The starting design was a 67-residue minibinder against a DUF1176 domain-containing protein from Aurantimonadaceae.

Target sequence: MTIRRSVFLTLAALAPLALQALPARAIDQTLPSAEEPAAEDDYMDDRSTPEQLVRSLYNAINRHEYLRAWSYFSEDSGRPDFETFAKGYETTGGVRLKLGEPTSDGAAGSIYTSVPTVIEATGTDGAVRVFTGCYVTRFVQPANQATPPFVPLQIDKSTLRPARTKFDETSGDCPAGGE

Starting binder: MTVKEYQRELIEAFRNKDKAKAAELIEEMRKEHPEKAILTRQIEKTMRGEGDDSELLITLLKLLIKQ

The binder sat on the target through its third and fourth helices. In helix 3, Q42 and K45 hydrogen-bonded to the target's backbone, while I38 and L39 lay against target K87, F82 and E83. Helix 4 covered target L67, R68 and F82, and the loop between the helices reached target Y43. All structures and outcomes here are computed predictions, and none was measured in a lab. Each mutant was built on and compared with the best design so far, called the reference.

## Q42->L + E50->K + L56->N

Binder Q42 hydrogen-bonded to the backbone of target H64 and Y66, E50 touched target Y43, and L56 touched target L67 and R68. Against the reference, predicted binding was weaker. No reliable pose emerged, and the loss could not be assigned to any one mutation.

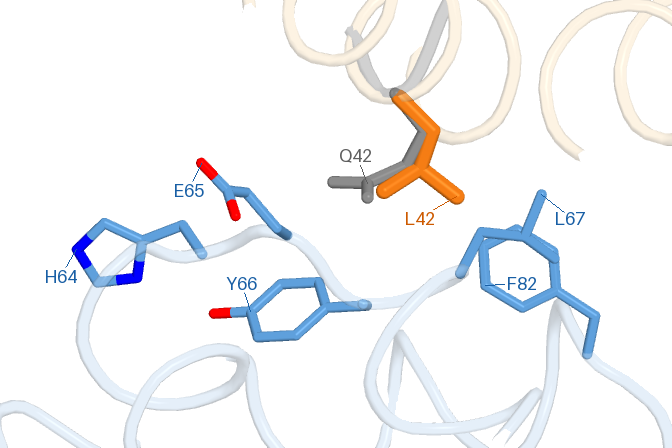
Q42->L laid onto the reference pose near target H64, Y66 and F82, with the old side chain gray, the new one orange and target residues blue. These views use one predicted model apiece and draw its polar contacts as dashes; a bond that most other predictions lack is treated as absent in the text.

## L56->V

Binder L56, in helix 4, rested on target L67 and R68. Valine lowered the predicted affinity and left the binder's placement uncertain. Its shorter side chain may not have reached that surface.

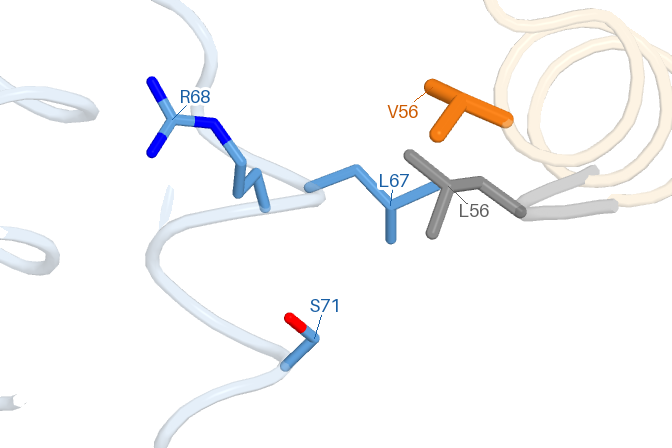
L56->V beside target L67, R68 and S71.

## K45->Q + L56->I + L63->F

Binder K45 hydrogen-bonded to the backbone of target R63, while L56 and L63 covered target L67 and F82, respectively. Computed affinity decreased, with no dependable pose. Shortening the lysine or reshaping either leucine could have been responsible.

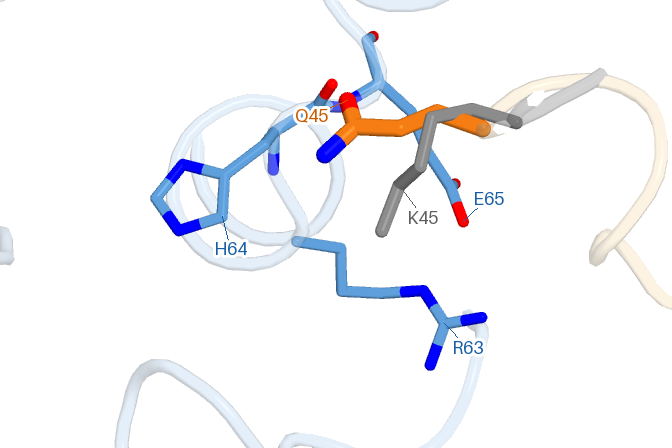
K45->Q laid onto the reference pose near target R63, H64 and E65.

## E50->Q

Binder E50, in the connecting loop, lay against target Y43. This mutation was predicted to hurt binding, and the complex was not modelled convincingly. Glutamine keeps the size but drops the charge, so the charge may have mattered, though the contacts did not show why.

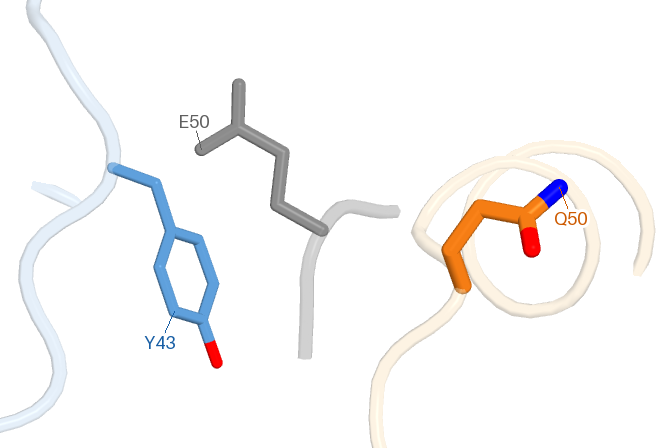
E50->Q laid onto the reference pose beside target Y43.

## Q42->I

Besides its backbone hydrogen bonds, binder Q42 packed against target Y66 and F82. The mutant looked like a worse binder in the prediction and had no settled pose. Isoleucine's side chain cannot hydrogen-bond, which probably cost the binder an anchor.

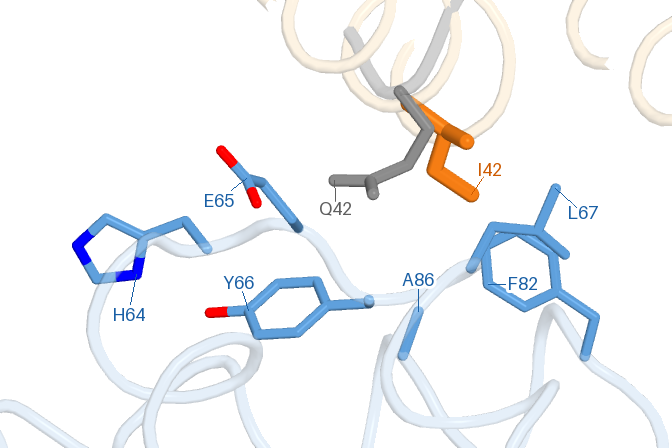
Q42->I laid onto the reference pose near target H64, Y66 and F82.

## Q42->F + K45->Y + L56->V

Binder Q42 and K45 held the target's backbone at R63, H64 and Y66, and L56 touched target L67 and R68. Modelled binding was weaker than the reference's, with no trustworthy pose. L56->V had already been unfavorable alone, so the aromatic rings could not be judged separately.

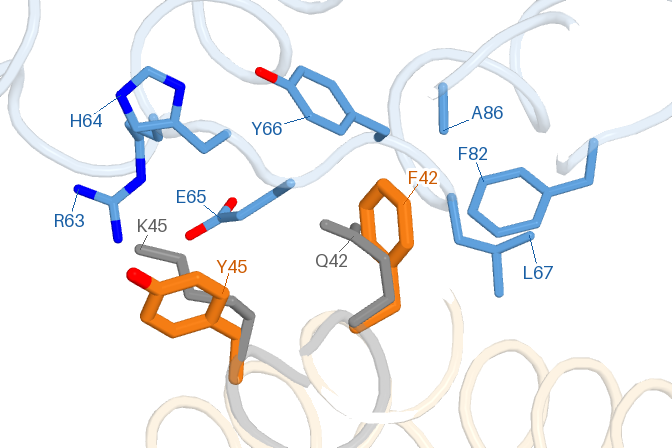
Q42->F + K45->Y laid onto the reference pose near target R63, H64, Y66 and F82.

## Q42->L + K45->A + L63->M

Binder Q42 and K45 supplied hydrogen bonds to the target's backbone, and L63 lay on target F82. The combination lowered the expected affinity and left the pose unresolved. Removing both polar side chains was a plausible cause, although methionine was not tested alone.

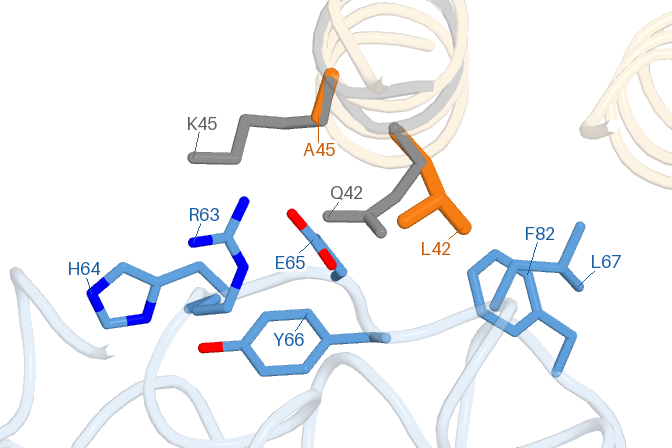
Q42->L + K45->A laid onto the reference pose near target R63, H64, Y66 and F82.

## Q42->L

The amide of binder Q42 met the backbone of target H64 and Y66. With leucine as the only change, predicted affinity decreased and the binder found no clear placement. As with isoleucine, hydrophobic bulk apparently could not replace the hydrogen bonds.

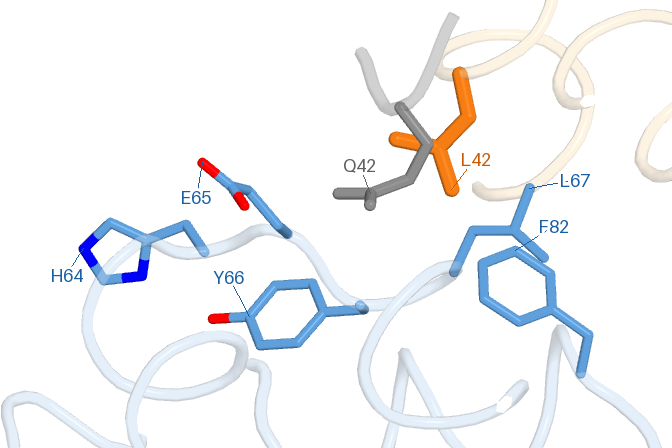
Q42->L near target H64, Y66 and F82.

## Q42->A + T59->I + L60->M

Binder Q42 gripped the target's backbone, T59 touched target L67, and L60 touched target L67 and F82. Together these mutations were predicted to hurt binding, and the pose was uncertain. Losing the glutamine may have been enough, leaving the helix 4 changes hard to assess.

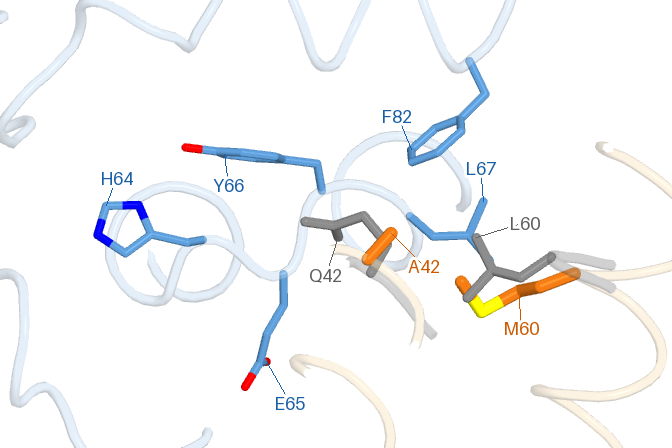
Q42->A + L60->M laid onto the reference pose near target Y66, L67 and F82.

## L63->Q

Binder L63, in helix 4, packed against target F82. The mutant looked like a better binder in the prediction and became the reference.

The pose shifted, with Q63 lying against target W70 and hydrogen-bonding to target E75 and R79. Binder K36 gained a salt bridge to target E83, and binder L60 reached target W70 and S71. Binder L56 and T59 left target L67, and binder L39 left target E83. Glutamine probably favored the new placement because it could engage charged neighbors as leucine could not.

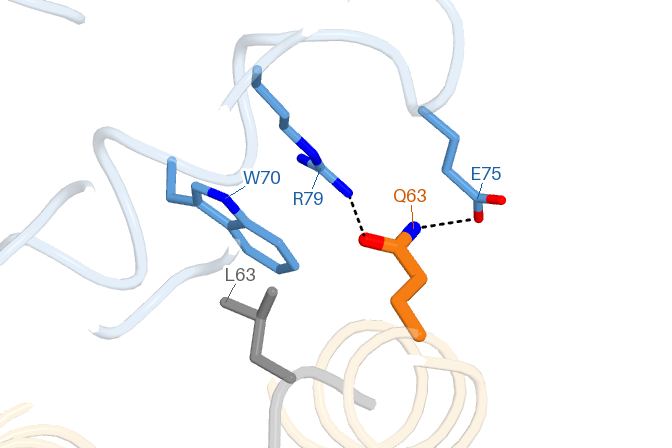
L63->Q near target W70, E75 and R79, with the old binder laid onto the new pose.

## Q42->E

In the shifted pose, binder Q42 hydrogen-bonded to the backbone of target H64, Y66 and L67. Predicted binding was far weaker with glutamate, and no credible pose remained. Glutamate has nearly the same shape but is charged and lacks the amide's donor group, suggesting that the site needed a hydrogen-bond donor.

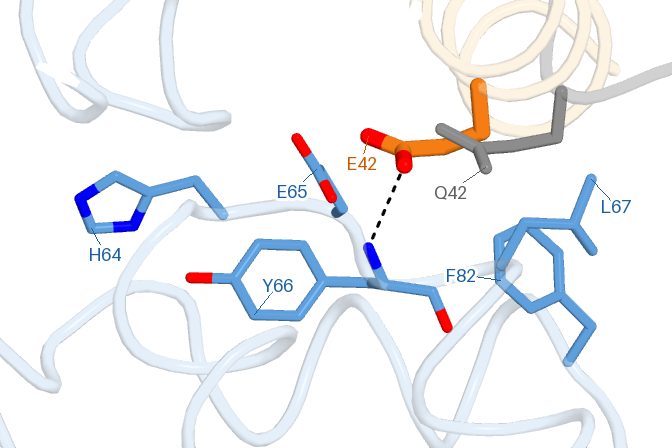
Q42->E near target H64, Y66 and L67.

## Q67->S

The binder's last residue, Q67, touched target W70 and D81. Serine left the predicted affinity about unchanged, and the reference kept Q67. S67 made no lasting target contact, so this terminal packing seemed to contribute little.

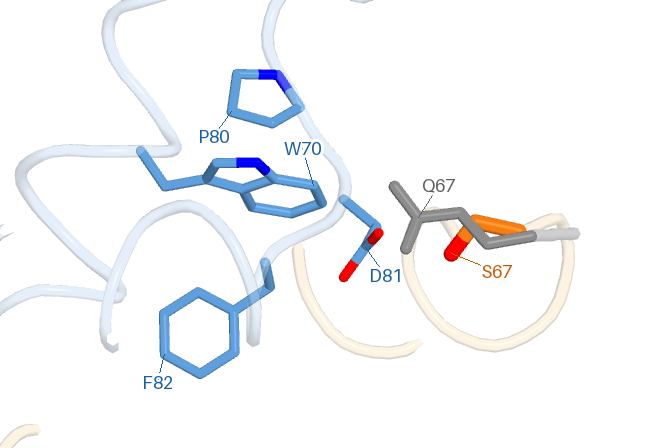
Q67->S near target W70, D81 and F82.

## Q42->F

Binder Q42 sat against target Y66 and F82 while bonding to the nearby backbone. Computed affinity decreased sharply with phenylalanine, and the pose became unreliable. Despite the aromatic neighbors, a ring apparently could not stand in for the amide.

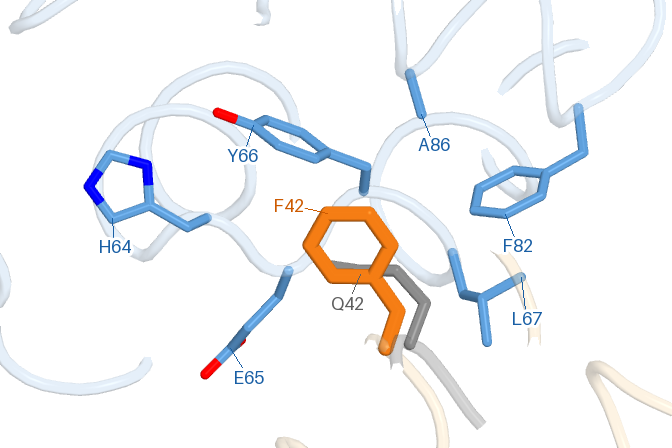
Q42->F near target H64, Y66 and F82.

## K36->H + L60->I + Q63->K

Binder K36 formed a salt bridge with target E83, L60 touched target L67, W70 and S71, and Q63 hydrogen-bonded to target E75 and R79. The combination was predicted to help binding greatly and became the reference.

H36 hydrogen-bonded to target E83, and I60 kept target L67 and S71. K63 lay on target W70, without the earlier hydrogen bonds and close to the like charge of target R79. Elsewhere, binder L39 regained target E83, binder L64 met target L67, and binder Q67 bonded to the backbone of target F82. Better overall seating may explain the gain, but no single mutation could be credited.

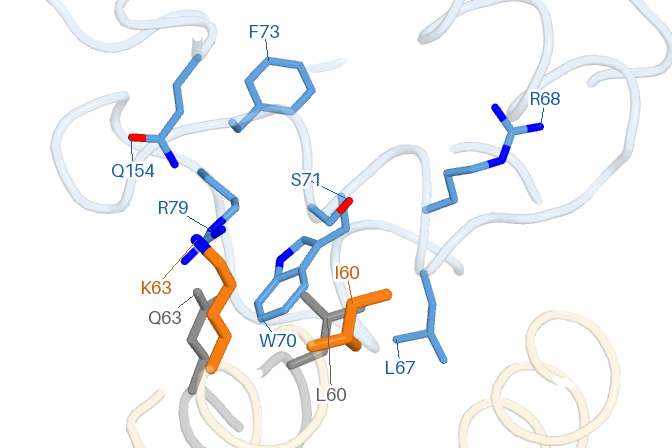
Q63->K + L60->I near target L67, W70, S71 and R79.

## K63->E

Binder K63 rested on target W70 near the positive R79. The glutamate mutant looked like a worse binder in the prediction. It kept W70 and formed a salt bridge with R79, while binder L56 and I60 gained target R68 and W70, respectively. Binder L64 lost target L67, which may have offset these gains, but the contacts did not clearly explain the result.

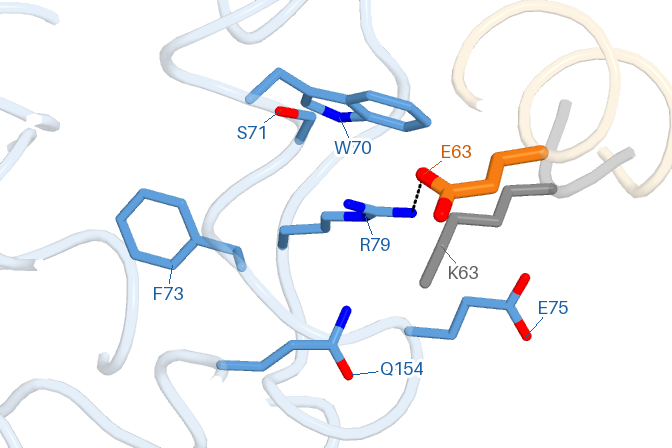
K63->E near target W70, E75 and R79.

## G49->I

Binder G49, at the end of helix 3, had no consistent target contact. Predicted binding was stronger with isoleucine, and this mutant became the reference. I49 packed against target Y43 and E65. Binder K45 gained hydrogen bonds to the backbone of target R63 and H64, and binder E50 gained one to target Y43. The new side chain probably filled empty space and steadied its neighbors.

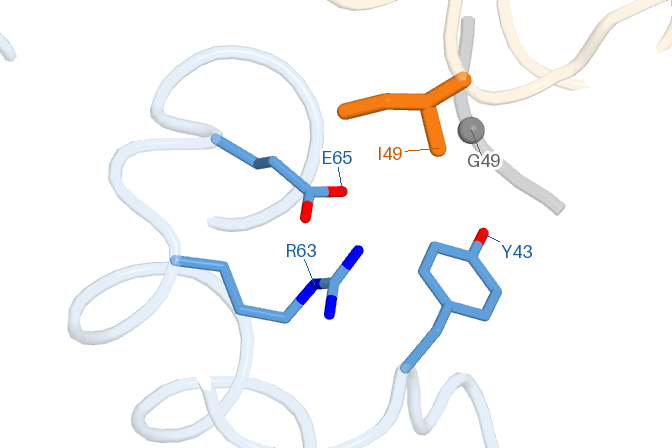
G49->I near target Y43, R63 and E65.

## I43->L

Binder I43, in helix 3, touched target L67. Leucine kept the expected affinity about the same, so I43 stayed. L43 touched the same residue, suggesting that either shape fit. Other contacts traded off: binder I38 and E50 gained packing on the target, while binder L56 and I60 lost some.

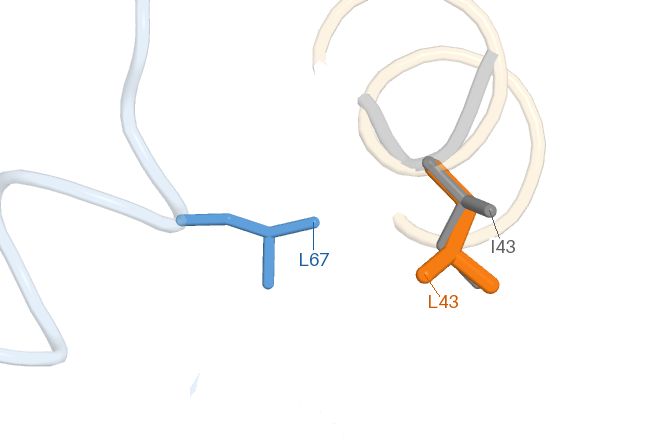
I43->L beside target L67.

## What the predictions favor

The best design carried K36->H + G49->I + L60->I + L63->K. It had a confidently modelled interface and was predicted to bind far better than the start.

Final binder: MTVKEYQRELIEAFRNKDKAKAAELIEEMRKEHPEHAILTRQIEKTMRIEGDDSELLITILKKLIKQ

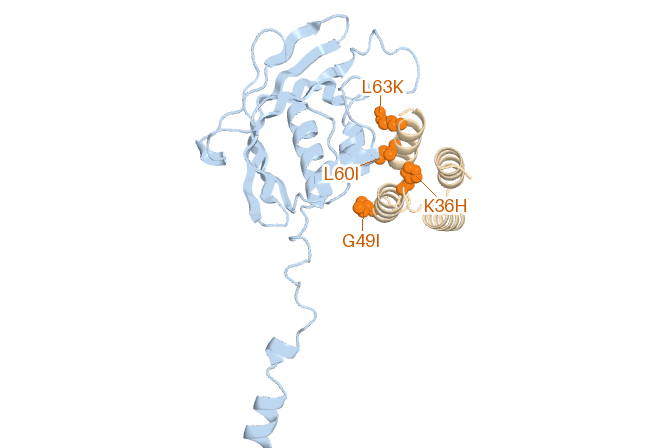
The final complex, with the target pale blue, the binder pale orange and side chains that differ from the start as orange spheres.

The predictions most clearly favored glutamine at binder position 42, bonding to the backbone of target H64 and Y66. Aliphatic, aromatic and acidic replacements all fared worse. Nearby, they favored isoleucine over glycine at binder position 49, against target Y43 and E65, supported by the hydrogen bonds of binder K45 and E50. Hydrophobic binder residues 39, 43, 60 and 64 covered the patch around target L67 and F82, and binder H36 met target E83.

Binder position 63 did best with a long polar side chain over target W70: glutamine beat leucine, and in a later background lysine beat glutamate. Adding a salt bridge there was no guarantee of better predicted binding. Shortening binder L56 or neutralizing binder E50 was disfavored in the starting pose, whereas binder positions 43 and 67 tolerated the substitutions tried.